Student: This site has a helix glutamate that a nanobody loop wraps with its backbone. The target is a winged helix-turn-helix transcriptional regulator: MKKIKYGAFCELYGKSLRNRALEYVLELNRLDFAVGDLAREIGISRPKAYQIIGELEKEELVRKSRIVGGTQLYVLNETDGRVKILRKAFRECLKSVMEYHEAGKIALSA
The starting nanobody is: QVQLVETGGGLVQPGGSLRLSCTASGFSISGATMTWYRQAPGKQRELVAVIAPLGLFTNYTDSVRGRFTISRDNTKNMVYLQMNSLKPEDTAVYYCNVFNSNSWGQGTQVTVSS

Modelled complex:
Amino acid sequence: MKKIKYGAFCELYGKSLRNRALEYVLELNRLDFAVGDLAREIGISRPKAYQIIGELEKEELVRKSRIVGGTQLYVLNETDGRVKILRKAFRECLKSVMEYHEAGKIALSA
Amino acid sequence: QVQLVETGGGLVQPGGSLRLSCTASGFSISGATMTWYRQAPGKQRELVAVIAPLGLFTNYTDSVRGRFTISRDNTKNMVYLQMNSLKPEDTAVYYCNVFNSNSWGQGTQVTVSS
Repeated sequence: MKKIKYGAFCELYGKSLRNRALEYVLELNRLDFAVGDLAREIGISRPKAYQIIGELEKEELVRKSRIVGGTQLYVLNETDGRVKILRKAFRECLKSVMEYHEAGKIALSA
Repeated sequence: QVQLVETGGGLVQPGGSLRLSCTASGFSISGATMTWYRQAPGKQRELVAVIAPLGLFTNYTDSVRGRFTISRDNTKNMVYLQMNSLKPEDTAVYYCNVFNSNSWGQGTQVTVSS
């Protein structure tokens, strides 16, 4: 198993496999995905990836989209109000990264 | 083993363009938020651009927004910085890095002067 890398969303809101999976799904936005591709990209086992996506589906943060070649794809549940909040949080992460580093740099050099 | 190598710098006239490349070895950039920083002589290293793990979202410091473009190719383990409309103020050593890492490469010098 490869060492898991965390993006800015995880660095700011918590380093967890759930948040890493959310970061992947939030970046894809409207694009659907296979759970196997998520597992490979974020460096976790397929059983663990299915566990996390199953939990997100029960919470209605993701939903089933289509089947391609016998594989069920999933997508962010774009009509859910919590998904709209998460999208904002994800986009604000990259903005906060720029503002935080600029502020921290100025403070440290002074 | 773990290494980031920046290339593509050089001397260019104001208004010119350069494309920087960052090659990672010894680890995979997949899943990481990647960054470009720059450091001018006598100044603190500043964050220039950031790119999310899949390359679908980016952000930039205000002084380069609209002129610089960060991109990535996870299959080649590379990050790029396309720099257009270069100004003398862009003169610096440019570094790529994994977000929140304190492990730096040698960087690549960009000099913008007439």
How do they meet?

Tutor: All structures and outcomes here are computed predictions, untested by experiment. Numbering each chain sequentially, that glutamate is the target's E27, held by backbone hydrogen bonds from CDR2. CDR1 lies near the target's K5, R20 and E41, CDR3 near its A8 and E11, and framework and CDR2 residues cover its hydrophobic L94, V97 and M98.

Student: With the best design so far as the parent sequence for each trial, what do G31A, L56N and F99L do?

Tutor: The variant is predicted to bind far more weakly, with no reliable placement. In the parent, G31 in CDR1 bonds through its backbone to the target's R20 and E41, L56 in CDR2 rests against target E27 and L28, and F99 in CDR3 covers target A8, E11 and V97. Crowding or lost hydrophobic surface could be responsible.

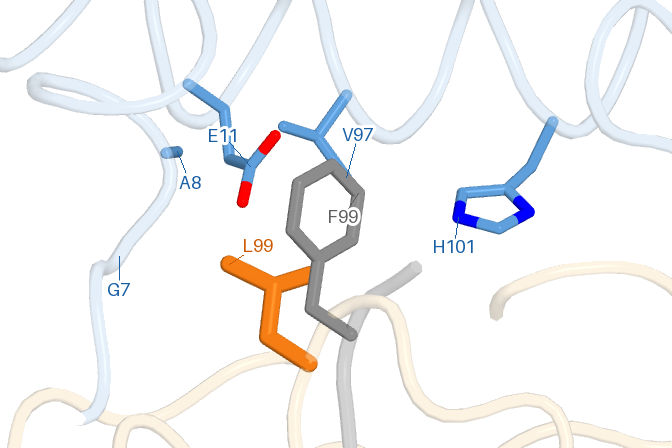
F99L near target A8, E11 and V97, with the old side chain gray, the new one orange and target residues blue. Here and below, any dashes link polar atoms that lie close in one sampled model; the description keeps to bonds found in a majority of the models.

Student: What about P53G and F57E in CDR2, with N100G in CDR3?

Tutor: They come out ahead in the prediction and enter the parent sequence. E57 keeps phenylalanine's contact with target F90 and forms salt bridges to R87 and R91, a plausible charge match. G53 gains a backbone hydrogen bond to target E27, which proline cannot donate. G100 gives up a bond to target E11, and the binder's T61 loses one to target E102. No single mutation can be credited.

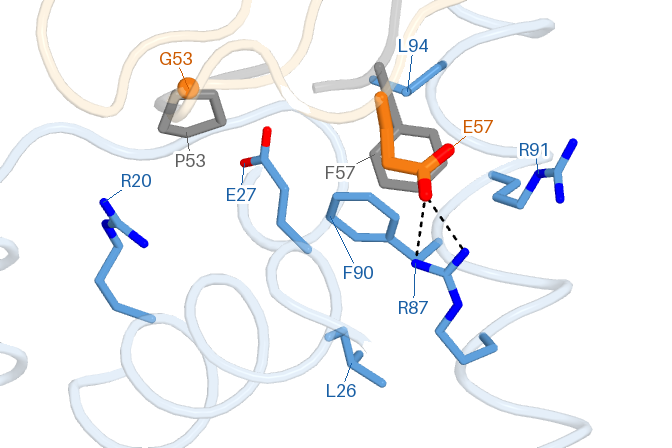
F57E and P53G near target E27, R87, F90 and R91.

Student: And A52T with S101Q?

Tutor: This pair is predicted to bind more tightly and is carried forward. T52 in CDR2 keeps alanine's contacts with target E27 and L94, adding a hydrogen bond to E27. Q101 in CDR3 only grazes target K3. The pose also shifts: the binder's S28 and S30 gain backbone bonds to target K5, while T33 loses its hold on target G7 and A8, and E57 its bridge to R87. The hydroxyl may help, but it is not isolated.

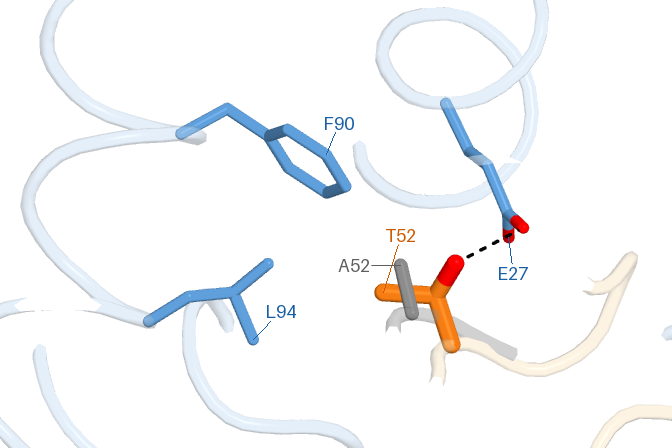
A52T beside target E27, F90 and L94.

Student: How do L54G and N59S in CDR2 fare?

Tutor: They fall far behind in the prediction, and no dependable pose emerges. L54 nestles among the target's Y24, E27, L28 and E41, and N59 touches its M98. Shortening both probably leaves those surfaces uncovered.

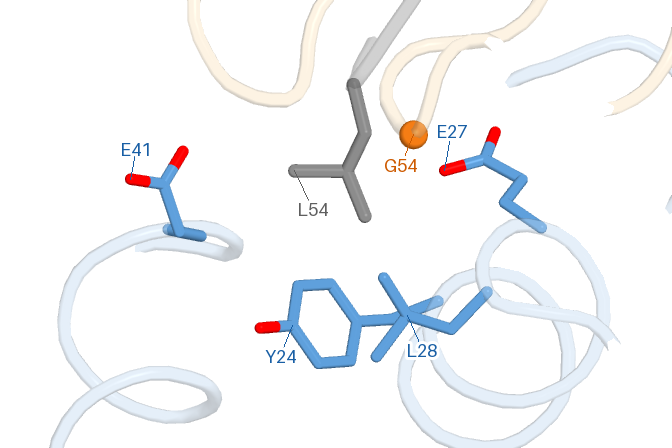
L54G among target Y24, E27, L28 and E41.

Student: What happens with S28N, G53P and F99Y?

Tutor: Predicted binding is about the same, so the parent sequence stays. N28 keeps the backbone bond to target K5, and Y99 covers target G7, A8, E11 and V97 as phenylalanine does. P53 loses the bond to target E27, which suggests that bond is dispensable, unless the other mutations compensate.

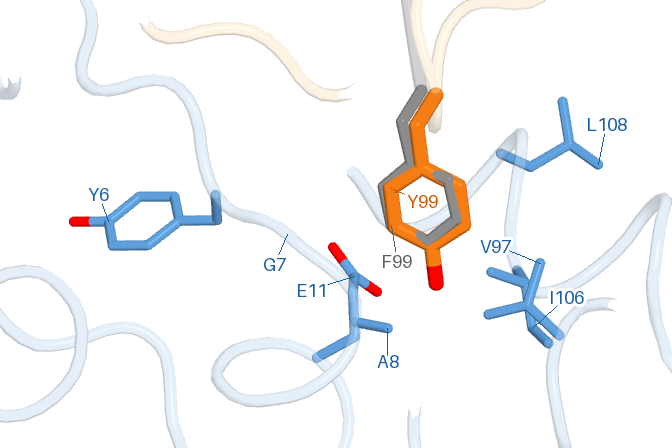
F99Y near target G7, A8, E11 and V97.

Student: And G55P, E57D and Q101E?

Tutor: Much weaker binding is predicted, without a trustworthy pose. Proline at 55 cannot donate glycine's backbone bond to target E27. Aspartate at 57 may be too short to reach target R91, and E101 replaces a residue that hardly contacts the target. The proline is a suspect, though the effects are mixed together.

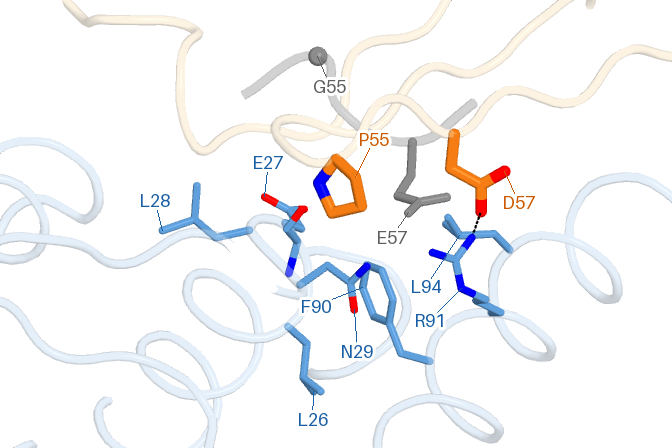
E57D and G55P near target E27, F90 and R91.

Student: What does F99W do alone?

Tutor: It comes out far behind in the prediction. Tryptophan still meets the target's G7, E11 and V97 but loses A8. Since tyrosine keeps all these contacts, I infer that the spot suits a single ring better than a fused pair.

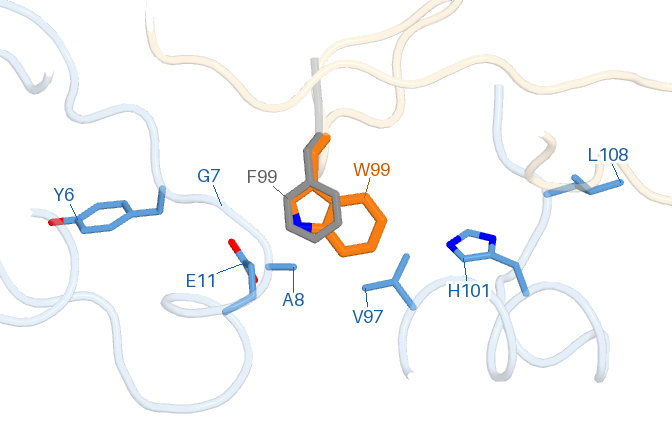
F99W near target G7, A8, E11 and V97.

Student: How about G31K, L54N and G55S?

Tutor: This variant is predicted to bind much more weakly, and its position is uncertain. Lysine brings bulk and positive charge where G31 approaches target R20. Asparagine puts a polar group where L54 meets target Y24 and L28, and serine adds a side chain where G55 bonds to target E27. Any could hurt.

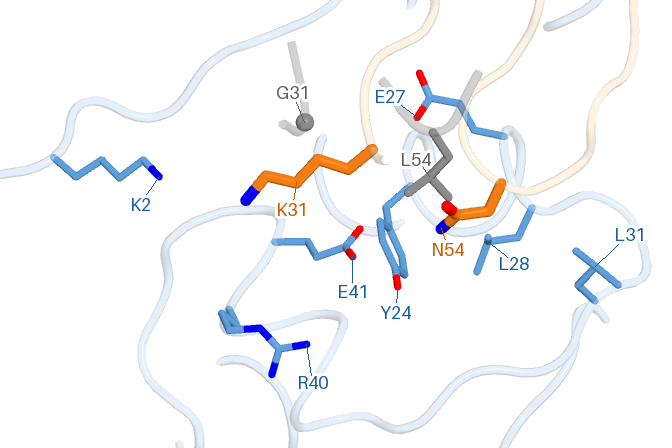
L54N and G31K near target Y24, E27, L28 and E41.

Student: And G55F by itself?

Tutor: The prediction puts it far behind, with no convincing pose. G55 holds target E27 through its backbone, so the loop may need either glycine's small size or the backbone angles it allows.

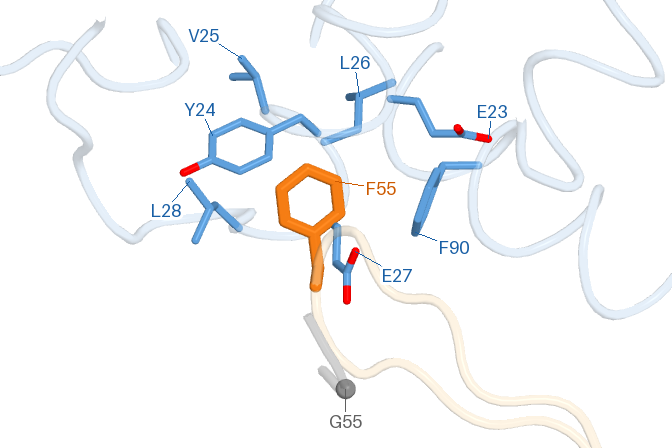
G55F, laid onto the parent's pose, near target Y24, E27 and L28.

Student: What of S28R, G31Y and G53R?

Tutor: Together they are predicted to bind far more weakly and find no settled placement. The original residues all use backbone bonds: S28 to target K5, G31 to target R20 and E41, and G53 to target E27. Large side chains may prevent that close approach, and the arginines could be repelled by the target's basic residues.

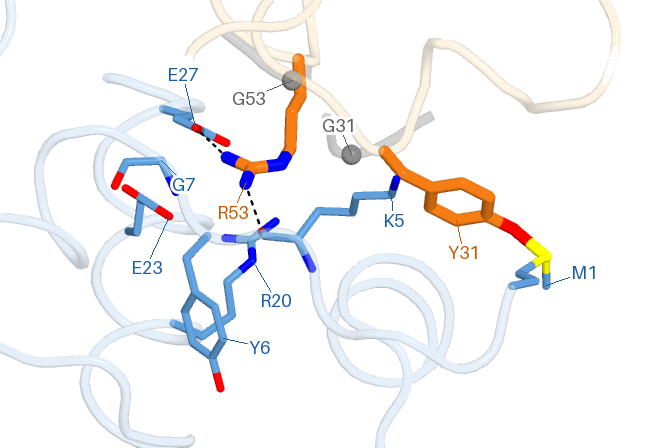
G53R and G31Y near target K5, R20, E23 and E27.

Student: What about T52H and L54Y?

Tutor: They also land far behind in the prediction, without a reliable pose. T52 fits against the target's E27 and L94, and L54 against its Y24 and L28. Rings may be too bulky at one or both positions.

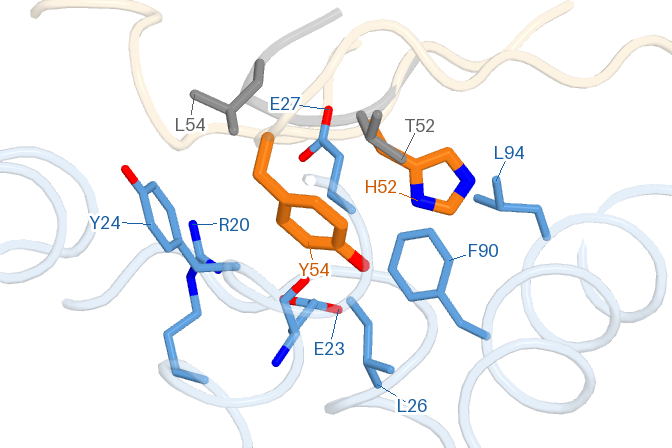
L54Y and T52H, laid onto the parent's pose, near target Y24, E27 and L94.

Student: And L54Q with G55L?

Tutor: Predicted binding is far weaker, and the pose is unresolved. Glutamine makes the contact with target Y24 and L28 more polar, while leucine replaces the glycine beside target E27. Given G55F, the change at 55 could be enough on its own.

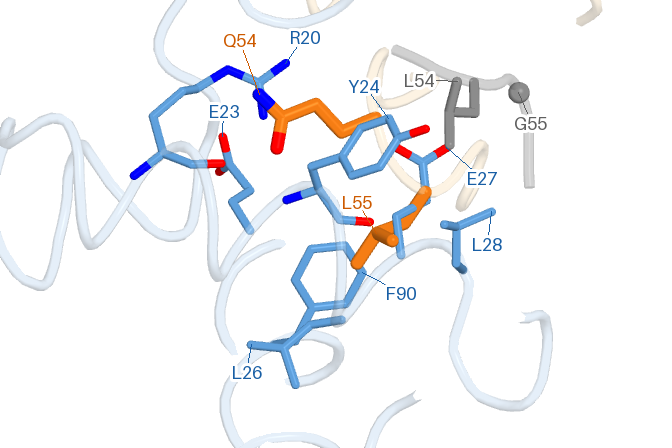
L54Q and G55L, laid onto the parent's pose, near target Y24, E27 and L28.

Student: How do T52S and E57I compare?

Tutor: They come out far behind in the prediction. S52 still bonds to target E27 but, lacking threonine's methyl, loses its close fit against E27 and L94. I57 touches target F90 and L94 but cannot form the salt bridge to R91. CDR1 rearranges too, gaining contacts with target G7 while losing backbone bonds to K5 and R20, so the cause is unclear.

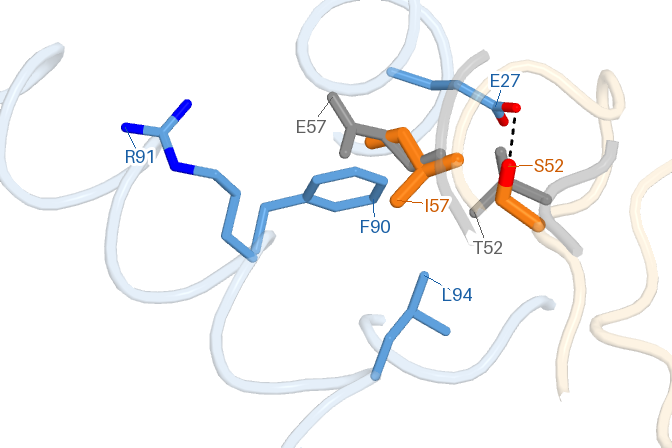
E57I and T52S near target E27, F90, R91 and L94.

Student: What about V50A and L56I in CDR2?

Tutor: The pair is predicted to bind far more weakly. A50 keeps target L94 but no longer reaches M98. I56 keeps the backbone bond to target E27 but loses L28. The binder's L47, T52 and L54 shed contacts as well, suggesting that side-chain length and branching matter across this surface.

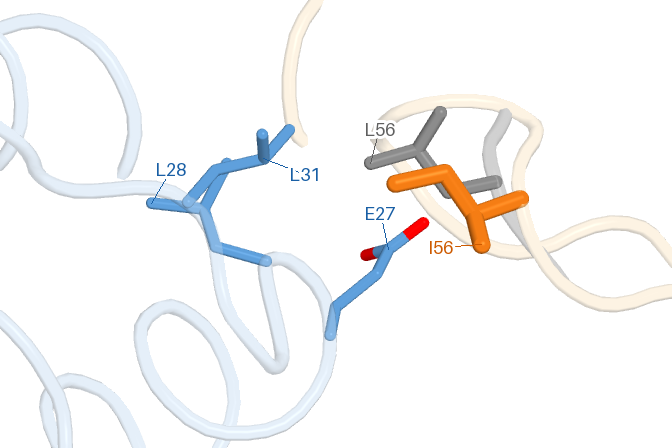
L56I beside target E27, L28 and L31.

Student: And T52S, L56F and F99A?

Tutor: These trail far behind in the prediction, with no credible pose. Serine drops the methyl near target L94, phenylalanine adds bulk beside target L28, and alanine removes the ring covering target A8 and V97. Their separate costs are unknown.

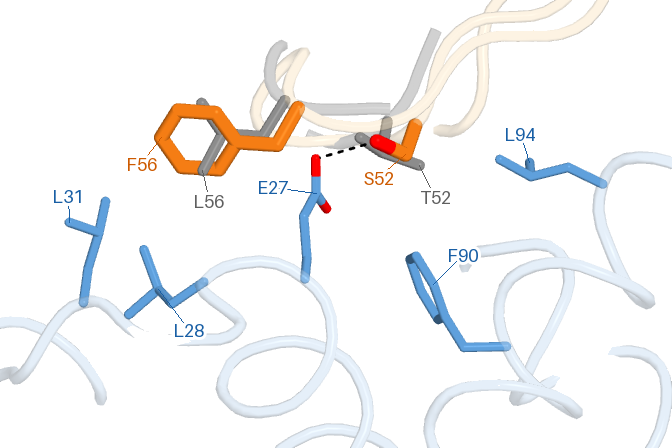
L56F and T52S near target E27, L28 and L94.

Student: What does S30G do in CDR1?

Tutor: It is predicted to bind more weakly. S30 makes a backbone bond to target K5 and a side-chain bond to target E41, whereas glycine only brushes them. Losing the hydroxyl and loosening the loop could both contribute.

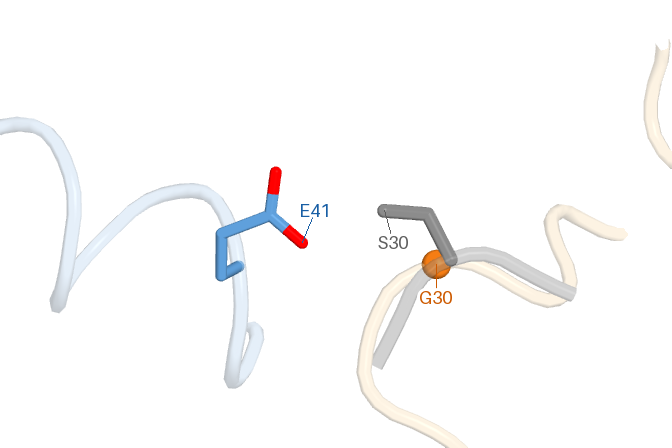
S30G beside target E41.

Student: How about G31N, A32Y and T52S?

Tutor: The prediction has them far behind, with no dependable placement. G31 lies close to target R20 and E41, and A32 against target K5, so larger residues may crowd CDR1. S52 again lacks the methyl near target L94, which could share the blame.

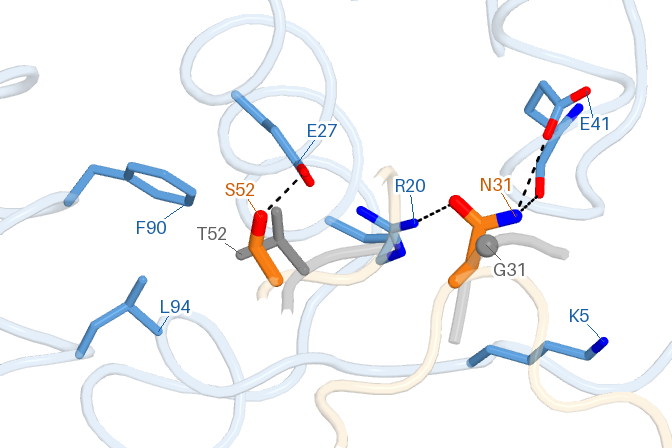
G31N and T52S near target R20, E27, E41 and L94.

Student: And T33Y in CDR1?

Tutor: This mutation is predicted to bind more tightly and joins the parent sequence. Threonine only skims target G7, while tyrosine lies against G7, E23 and L94, apparently filling unused space. The binder's E57 regains its bridge to target R87, and G53 loses its bond to target E27. As the only mutation, tyrosine gets the credit.

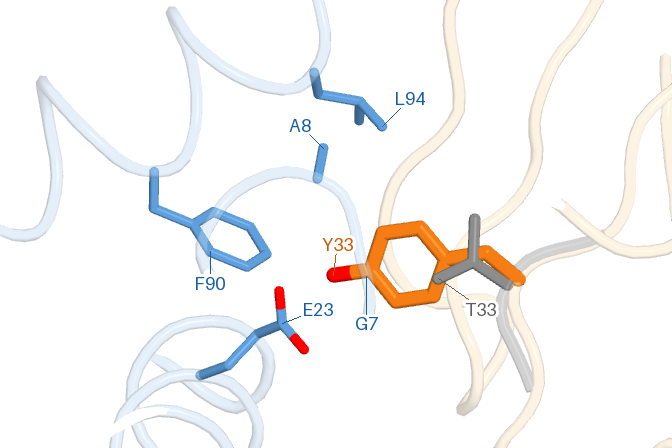
T33Y near target G7, E23 and L94.

Student: What about E57Y, N59M and N102W?

Tutor: They come out about level in the prediction, so the parent sequence stays. Y57 trades the bridge to target R87 for contact with E27 and L94, keeping F90. M59 covers target L94 and M98 as asparagine does. W102 in CDR3 loses asparagine's hold on target A110, and the binder's L47 and V50 lose hydrophobic contacts. Gains and losses may cancel.

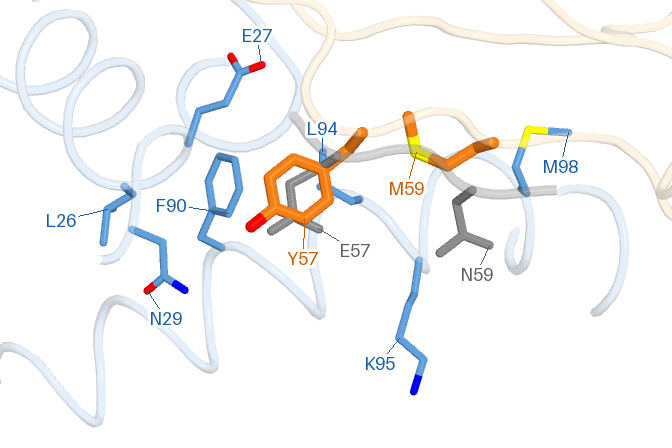
E57Y and N59M near target E27, F90, L94 and M98.

Student: Which design is best overall?

Tutor: The one carrying T33Y, A52T, P53G, F57E, N100G and S101Q. It is predicted to bind far more tightly than the start, with moderate confidence in its interface: QVQLVETGGGLVQPGGSLRLSCTASGFSISGAYMTWYRQAPGKQRELVAVITGLGLETNYTDSVRGRFTISRDNTKNMVYLQMNSLKPEDTAVYYCNVFGQNSWGQGTQVTVSS

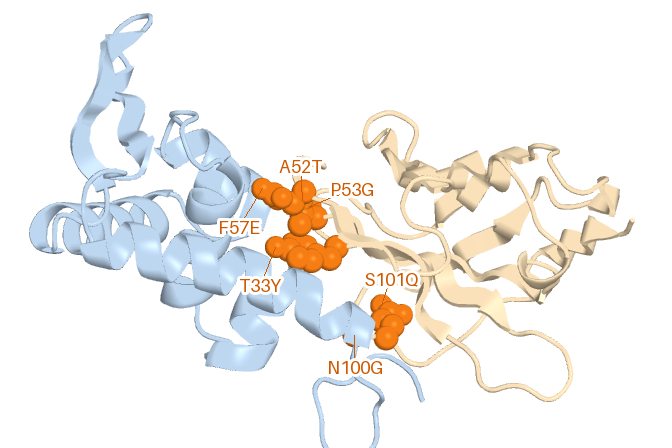
The final complex, with the target pale blue, the binder pale orange and side chains that differ from the start as orange spheres.

Student: So what does this target want from a binder?

Tutor: The predictions favor a CDR2 whose backbone at 54 to 56 grips target E27, with glycine at 55, leucines on either side and threonine at 52. In CDR1 they favor serine at 30, small residues at 31 and 32, and tyrosine at 33 reaching target E23 and L94. Binder L47 and V50 cover the target's hydrophobic helix, and 99 suits phenylalanine or perhaps tyrosine. At 57, glutamate pairs with the target's arginines, though tyrosine is tolerated alongside other mutations.

The clearest things to avoid are phenylalanine at 55, tryptophan at 99 and glycine at 30. Replacing G31, L54 or L56, or shrinking V50 or T52, also looks unfavorable, but that evidence comes only from combined mutations.